# Mutations in a minibinder directed at an activator of Hsp90 ATPase homologue

The target was Activator of Hsp90 ATPase homologue 1/2-like C-terminal domain-containing protein.

Target sequence: MSPVLNPELDLSISRIIKAPRAVVWKAWTDPASFEQWWVPAPSRCKVLELDLRPGGALSTHFSETATSDFMPHMSACFLAVDKLERIVFSNAMVSGWRPADVSGMPLMTAIITLKDHPQGTDYSAHVMHKNQADRNMHHDLGFHDGWGSVTAQLAALAERRV

Starting minibinder sequence: MPSRSIDALERVVEFMERTGSAGEWIPPGLRKLVERLENDPEVRARMSEEDKERAERIAKFFRENYFAKR

Backbone model:
Amino acid sequence: MSPVLNPELDLSISRIIKAPRAVVWKAWTDPASFEQWWVPAPSRCKVLELDLRPGGALSTHFSETATSDFMPHMSACFLAVDKLERIVFSNAMVSGWRPADVSGMPLMTAIITLKDHPQGTDYSAHVMHKNQADRNMHHDLGFHDGWGSVTAQLAALAERRV
Amino acid sequence: MPSRSIDALERVVEFMERTGSAGEWIPPGLRKLVERLENDPEVRARMSEEDKERAERIAKFFRENYFAKR
């Protein structure tokens, strides 16, 4: 069961991806595939760890442009990995359930859900924040544009592989 | 909502100045957001003169401390 979306604390985006859940899942869980969609072009993603199990690390670097140096980006812990159905991660923790050193950082928990749909996969991301200030900050920094762009990239990747 | 985006970016700048760290904070599309505030006529038409000055300070900060040099 996914939590009920609270508009004061949460942001969400969804998309019908014209590919089976297995194809979308592979694009999410294979590091080489993950690097192709996780950040908006022309930025590049480098996966350092993609350890898809509860307590495993989600750790990435990104480069802002095709020629920029890579710098740290996502540093998070998977909370749940339910094959073909759901991935949950949070930057409040890092590898091995260690609370993150997050002085001043906006914290989030993201719930990724894949459901069968007649045309492919009903894909959604539900992102939860600790308070309204963090939710509004994430929104105002361009959540819908950023997550929308990367979700479109995921969809394009998955759809090419059908 | 340019003023809300400016408020959010100022909080990012404040954290970066206070902590010396910005890794997980900076979304990969941040340059485009800053460039729209500086240059997009439709966005700038909705900004007060105070907001334009704030956006210029933000853009200067990110160029000097974060964005890749050209």

All structures and binding effects here were computed rather than measured, and they may be mistaken.

## I26S, R36F and A68L

The binder bearing I26S, R36F and A68L was predicted to perform like the starting design, which remained the current lead. In the binder's central loop, S26 hydrogen-bonded to target H73, which isoleucine had only grazed. F36 lost a faint contact with target D145, and L68 lost a backbone hydrogen bond to target E64, so gains and losses may have cancelled.

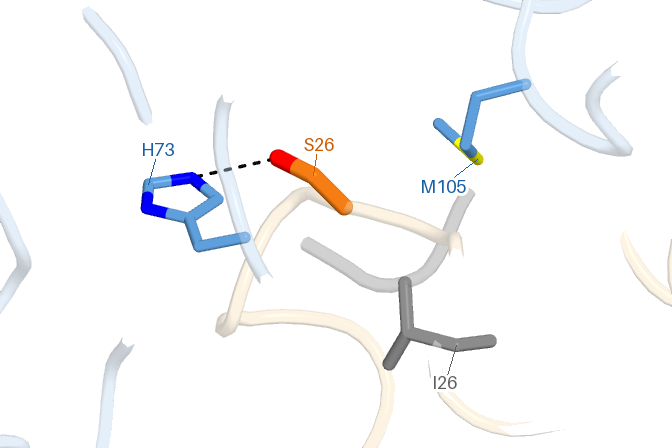
I26S, with the old side chain in gray, the new one in orange, and target H73 and M105 in blue. In every panel, a dashed line is a polar contact in that particular model; the discussion ignores those that don't recur across predictions.

## L9M, I26Q and L33R

Modelling placed L9M, I26Q and L33R below the current lead. Binder L9 in helix 1 and L33 in helix 2 had both rested against target L141. Arginine would plausibly suit that nonpolar contact poorly, but the candidate gave no reliable pose from which to establish a cause.

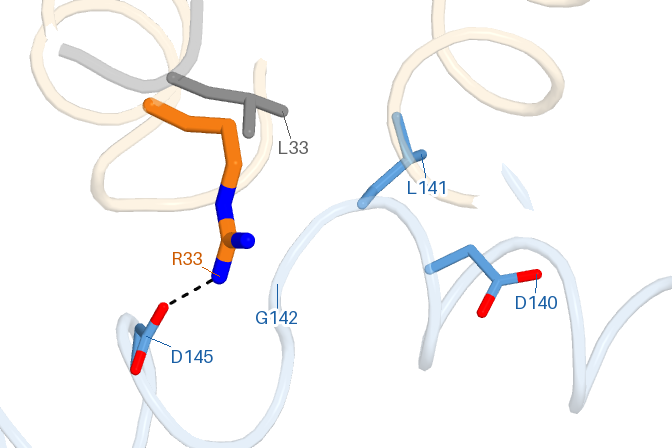
L33R beside target D140, L141, G142 and D145.

## K69P

K69P was likely a wash for predicted binding. This lysine in the binder's tail had no lasting contact, and proline only brushed target D69. The pose shifted, bringing binder V12 against target M105 but breaking the salt bridge between binder R4 and target D140. The mutation was not kept.

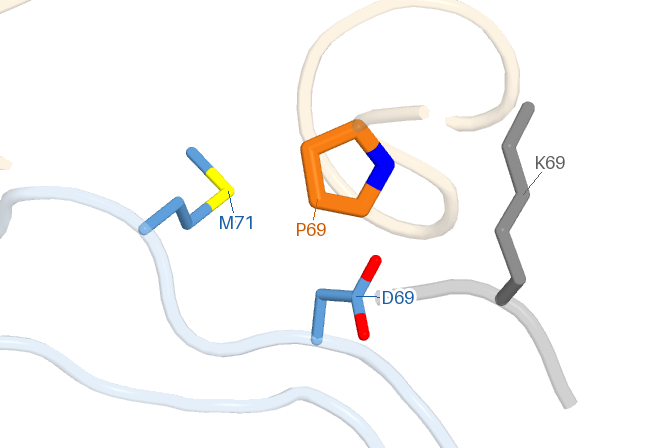
K69P near target D69 and M71, with the old binder laid onto the new pose.

## F15Y

With F15Y, predicted binding held steady, and the current lead stood. Phenylalanine in helix 1 had lain against target G104, and tyrosine extended that contact to S103 and M105. Binder W25 gained a backbone hydrogen bond to target H73, while binder R4 and R11 lost packing, perhaps offsetting the gains.

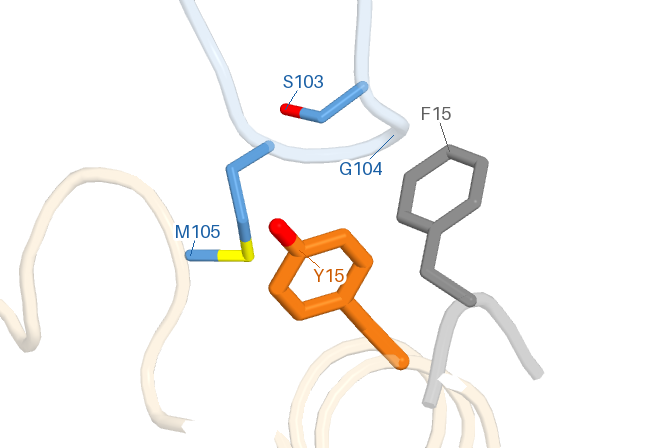
F15Y beside target S103, G104 and M105.

## P2V, F15Y and E24P

With P2V, F15Y and E24P included, the binder was expected to track the current lead closely, and none was retained. Binder position 2 had no stable contact before or after. Y15 and the loop residue P24 both met target M105, but binder W25 lost it, suggesting an exchange of partners with little net benefit.

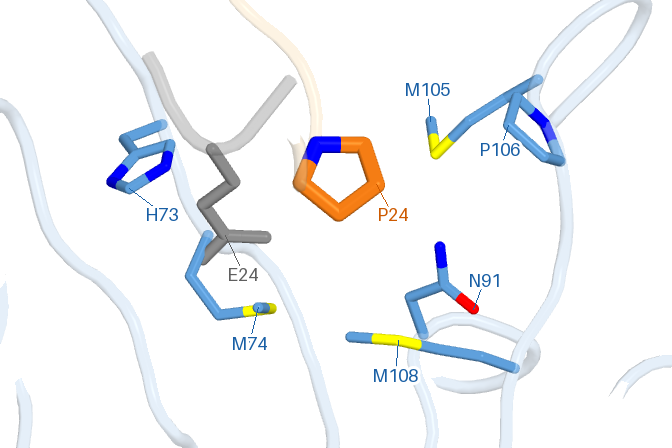
E24P among target H73, M74, M105 and P106, with the old binder superimposed.

## G29T

The predicted effect of G29T was to strengthen binding, and this candidate became the current lead. Glycine in helix 2 had made no persistent contact, whereas threonine settled against target G142. A target glycine leaves room for a partner's side chain, and filling that room probably helped. Binder E24 also gained a backbone hydrogen bond to target H73, and binder R11 a salt bridge to target D134.

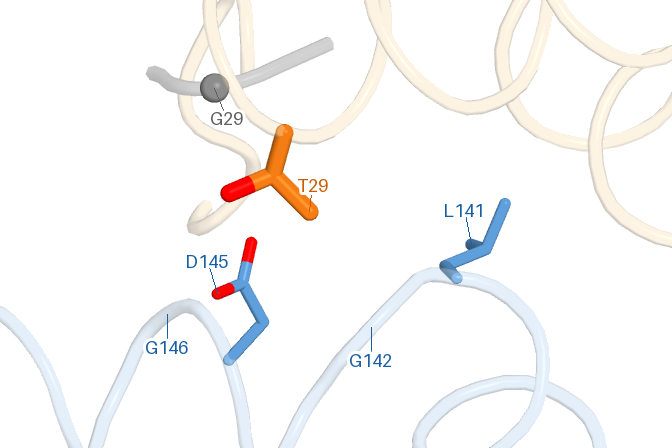
G29T beside target L141, G142, D145 and G146.

## E24V

The binder bearing E24V performed like the current lead in the prediction and was set aside. Glutamate had lain against target M108 and bonded through its backbone to H73, while valine merely skimmed target M105. The shifted pose restored contacts from binder S5 and A8 to target D140, possibly compensating.

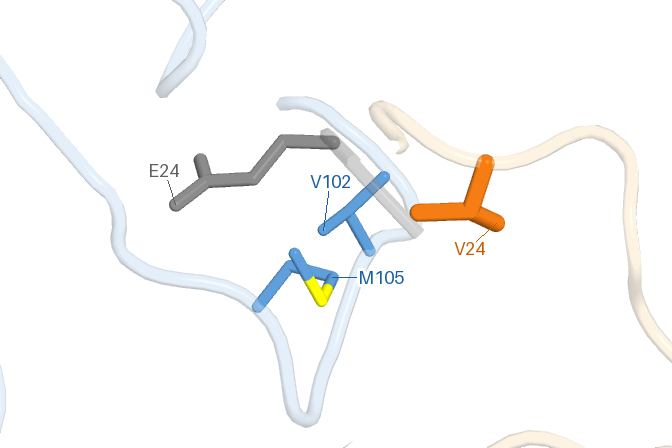
E24V near target V102 and M105, with the old binder superimposed.

## E24F and K69P

Computation placed E24F with K69P above the current lead, and both were carried forward. F24 traded glutamate's contacts for packing against target P106, whose ring is a natural partner for an aromatic face. Binder P69 made no lasting contact and had been neutral in the starting design. That pointed toward phenylalanine, although E24F was never tried alone.

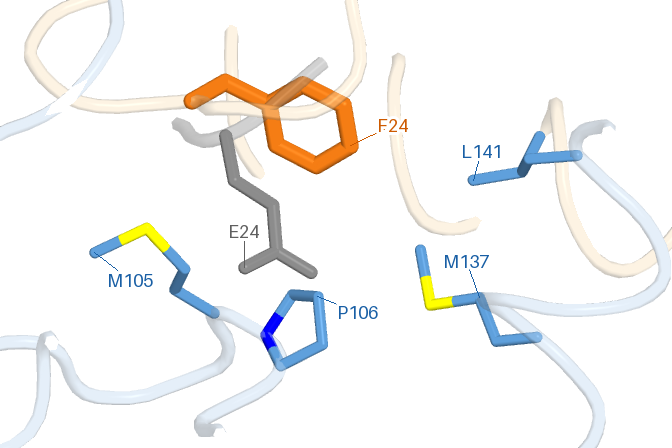
E24F beside target M105, P106, M137 and L141, with the old binder superimposed.

## L30R, L33P and R36I

L30R, L33P and R36I together were predicted to be a large setback and were discarded. In helix 2, L33 had pressed against target L141, L30 had grazed it, and R36 had brushed target D145. None of the replacements held a contact. Proline may have disrupted the helix, and arginine may have brought charge into nonpolar surroundings, but their effects could not be separated.

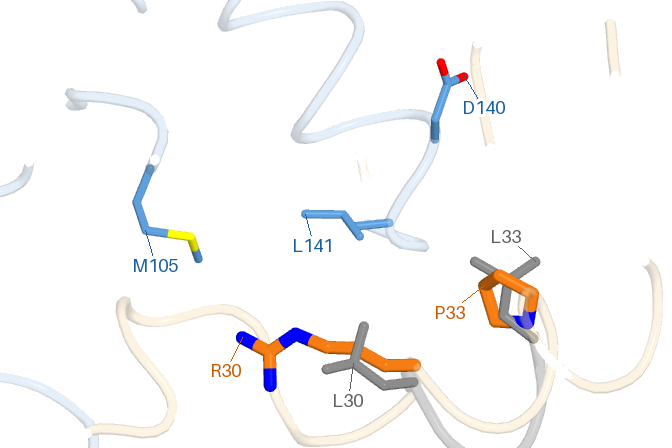
L30R and L33P near target M105, D140 and L141.

## R4M and R18K

With R4M and R18K, modelled binding weakened, so both helix 1 arginines stayed. Neutral methionine could not maintain the salt bridge from R4 to target D140. Lysine preserved the charge of R18 but lost its hydrogen bond to the backbone of target S103, perhaps for want of arginine's reach. Either loss could have mattered.

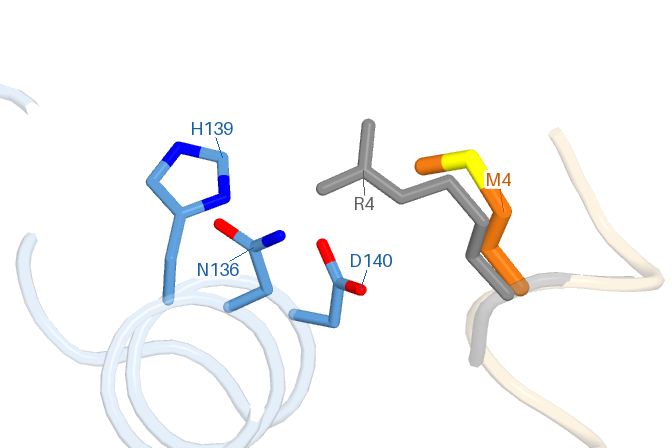
R4M beside target N136, H139 and D140.

## R18L and R31E

A binder that included R18L and R31E was expected to underperform the current lead, and neither was adopted. Leucine had no side-chain donor for the backbone of target S103. In helix 2, R31E replaced a salt bridge to target E64 with two neighbouring negative charges, a probable source of repulsion.

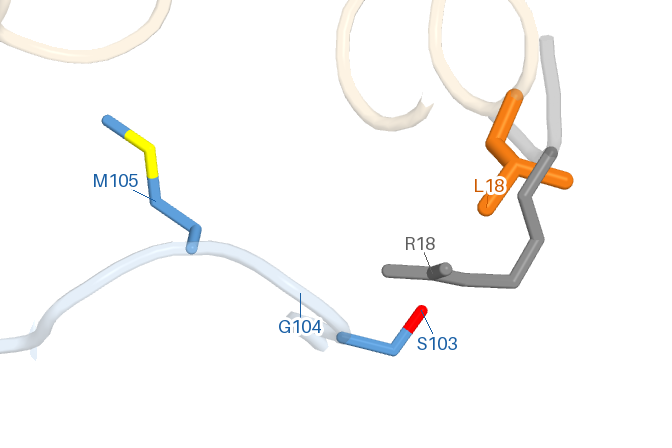
R18L beside target S103, G104 and M105.

## L9A, Y66W and F67L

What L9A, Y66W and F67L did to predicted binding was weaken it, leaving the current lead in place. Alanine scarcely reached target L141, which leucine had covered. W66 in helix 4 kept target F62 and M71 and added E64, while position 67 remained marginal. Binder A68 lost its backbone hydrogen bond to target E64. The losses apparently outweighed anything the larger ring offered.

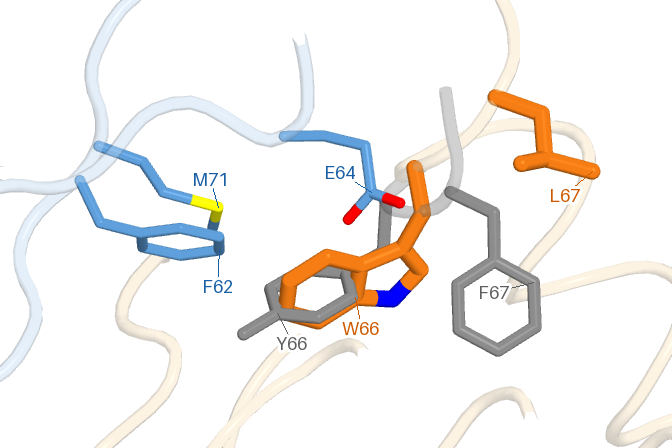
Y66W and F67L near target F62, E64 and M71, with the old binder superimposed.

## I26F

The binder bearing I26F was predicted to match the current lead and did not replace it. Isoleucine had held no stable contact, whereas phenylalanine reached from the loop into a largely nonpolar pocket of target V39, P40, H73, G146 and V150. The contacts did not explain why so much new packing brought no gain.

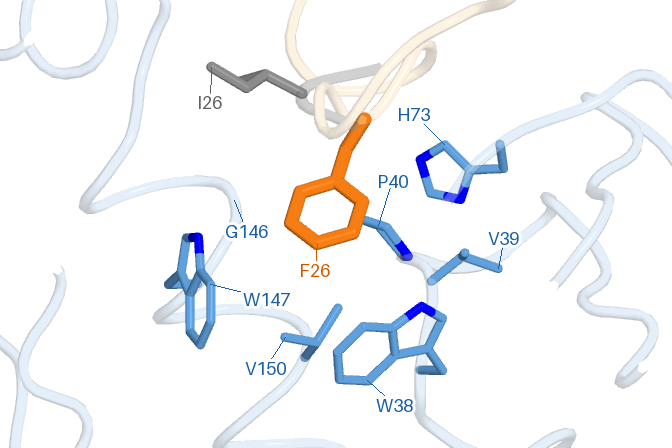
I26F among target V39, P40, H73, G146, W147 and V150, with the old binder superimposed.

## F15Y, A22I and I26F

Modelling put F15Y, A22I and I26F ahead of the current lead, and all three were kept. Y15 spread from target M105 to S103 and G104. I22 leaned on target F62, where alanine had only grazed P72. F26 entered the same pocket as before and also reached target W147, while binder F24 gained a backbone hydrogen bond to target H73.

F15Y and I26F had each been neutral alone, the former in an earlier design. The gain could therefore have come from I22, or from the residues seating the loop together.

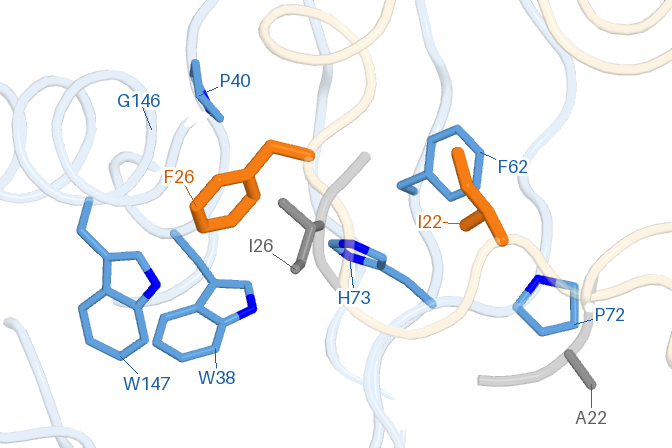
I26F and A22I among target P40, F62, P72, H73 and W147, with the old binder superimposed.

## W25L

W25L was likely neutral for predicted binding and was not taken up. Leucine retained the loop's backbone hydrogen bond to target H73 and its packing against M105 and L141, but gave up target P106, M137 and H138. Binder V12 gained contacts with target M105 and L141. Tryptophan's extra bulk thus seemed dispensable.

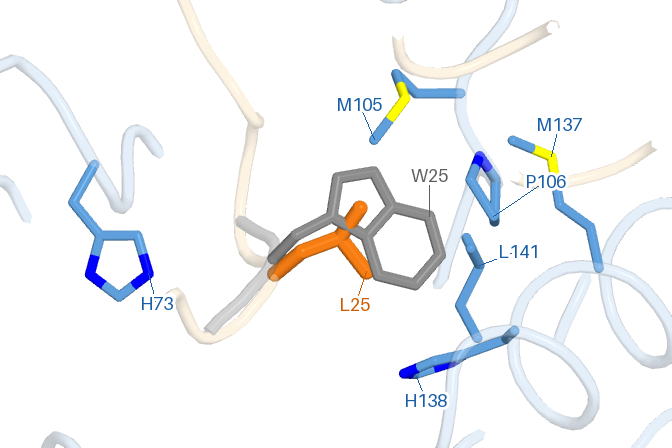
W25L among target H73, M105, P106, M137, H138 and L141.

## W25L, P28Q and Y66L

With W25L, P28Q and Y66L, computed binding improved, and the candidate became the current lead. P28 in helix 2 had simply rested on target P40 and S43. Glutamine, whose amide both donates and accepts hydrogen bonds, lay against target P40 and P42 and bonded to S43 and to the side chain and backbone of E64.

L25 behaved as before, and L66 met target F62 where tyrosine had met M71. Since W25L alone had been neutral, the new polar network was a plausible cause, though Y66L may have contributed.

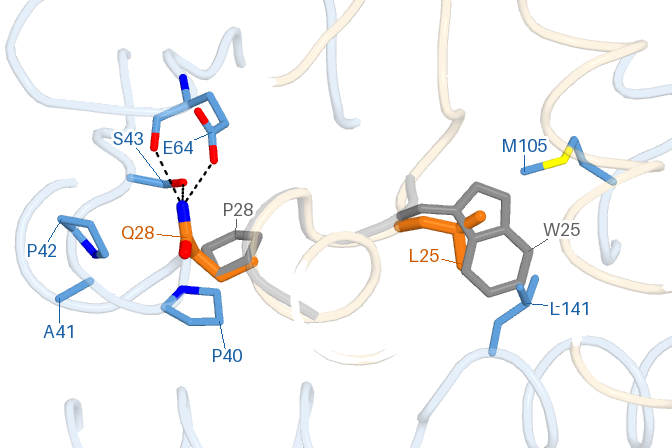
W25L and P28Q with target P40, P42, S43, E64, M105 and L141.

## F24A, P27F and A68G

As long as it carried F24A, P27F and A68G, the binder was expected to trail the current lead, so these were dropped. F24 had come to nestle among target M74, N91, P106, M108 and H138. Alanine kept only M74 and lost the backbone bond to target H73. F27 met target F62 and E64 as proline had, while binder G68, Q28 and R31 each lost a polar link to E64. Both the vacated pocket and the thinner network probably counted.

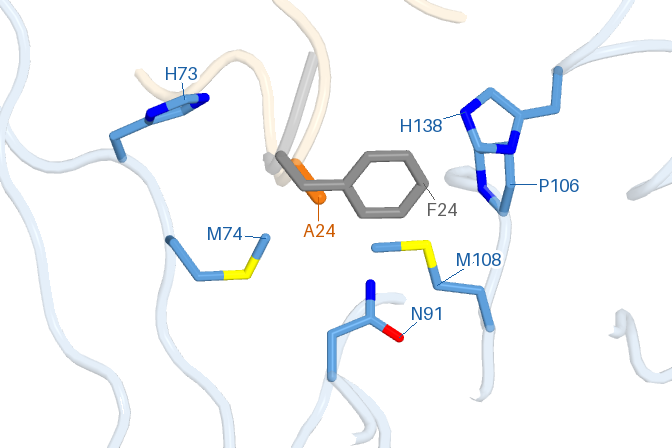
F24A among target H73, M74, N91, P106, M108 and H138.

## L25G, P27H and R31N

The predicted effect of L25G, P27H and R31N was to weaken binding greatly, and the current lead was retained. Glycine kept the backbone bond to target H73 but left M105 and L141, and may have loosened the loop. N31 lost the salt bridge to target E64. A new hydrogen bond from binder H27 to that glutamate evidently did not compensate.

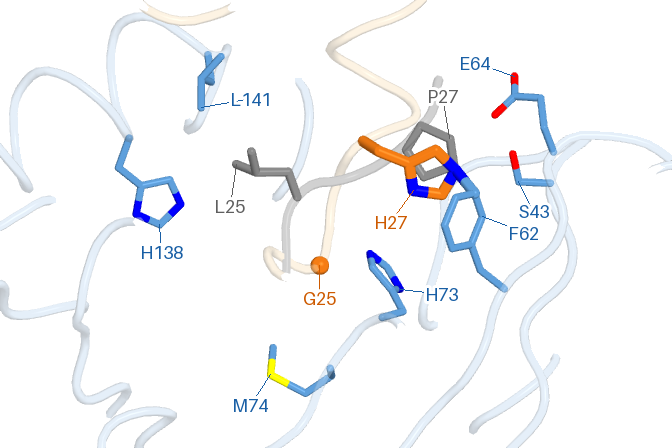
P27H and L25G with target F62, E64, H73 and L141.

## The resulting design

The best design combined F15Y, A22I, E24F, W25L, I26F, P28Q, G29T, Y66L and K69P. It was predicted to bind far better than the starting design, with a confidently modelled interface.

Final sequence: MPSRSIDALERVVEYMERTGSIGFLFPQTLRKLVERLENDPEVRARMSEEDKERAERIAKFFRENLFAPR

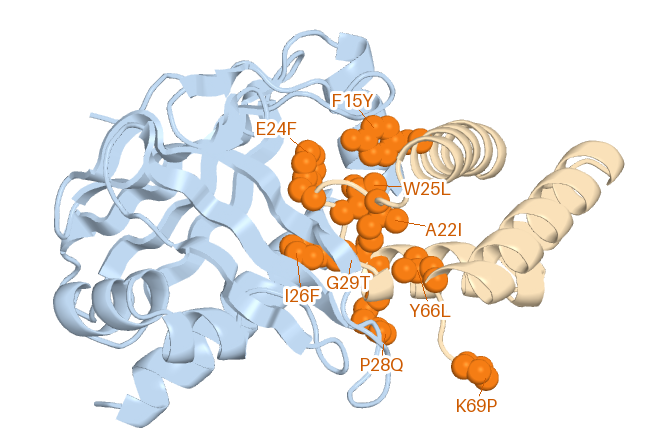
The final complex, with the target in pale blue, the binder in pale orange and the changed side chains as orange spheres.

## What the target wanted from a binder

The predictions favored a nonpolar central loop, with the backbone of binder residues 24 and 25 bonded to target H73. Phenylalanine at 24 occupied the pocket around target P106 and M108, and another at 26 the pocket around V39 and W147. Leucine sufficed at 25, and isoleucine at 22 covered target F62. Added packing was no guarantee, since I26F featured in a gain only alongside other mutations.

Around the loop, the favored design set binder L9, V12 and L33 against target L141, Y15 along target V102, S103 and M105, and a small side chain, T29, against target G142. G29T was the only mutation predicted to help on its own. Polar groups were matched specifically: binder Q28 with target S43 and E64, R31 with target E64, R4 with target D140, K32 with target D145, and R18 with the backbone of target S103.

The predictions disfavored candidates that cut binder positions 9, 24 or 25 down to alanine or glycine, put proline or arginine at 33, or replaced the arginines at 4, 18 or 31. Each of those candidates carried several mutations, so the cautions apply most firmly to the combinations tried.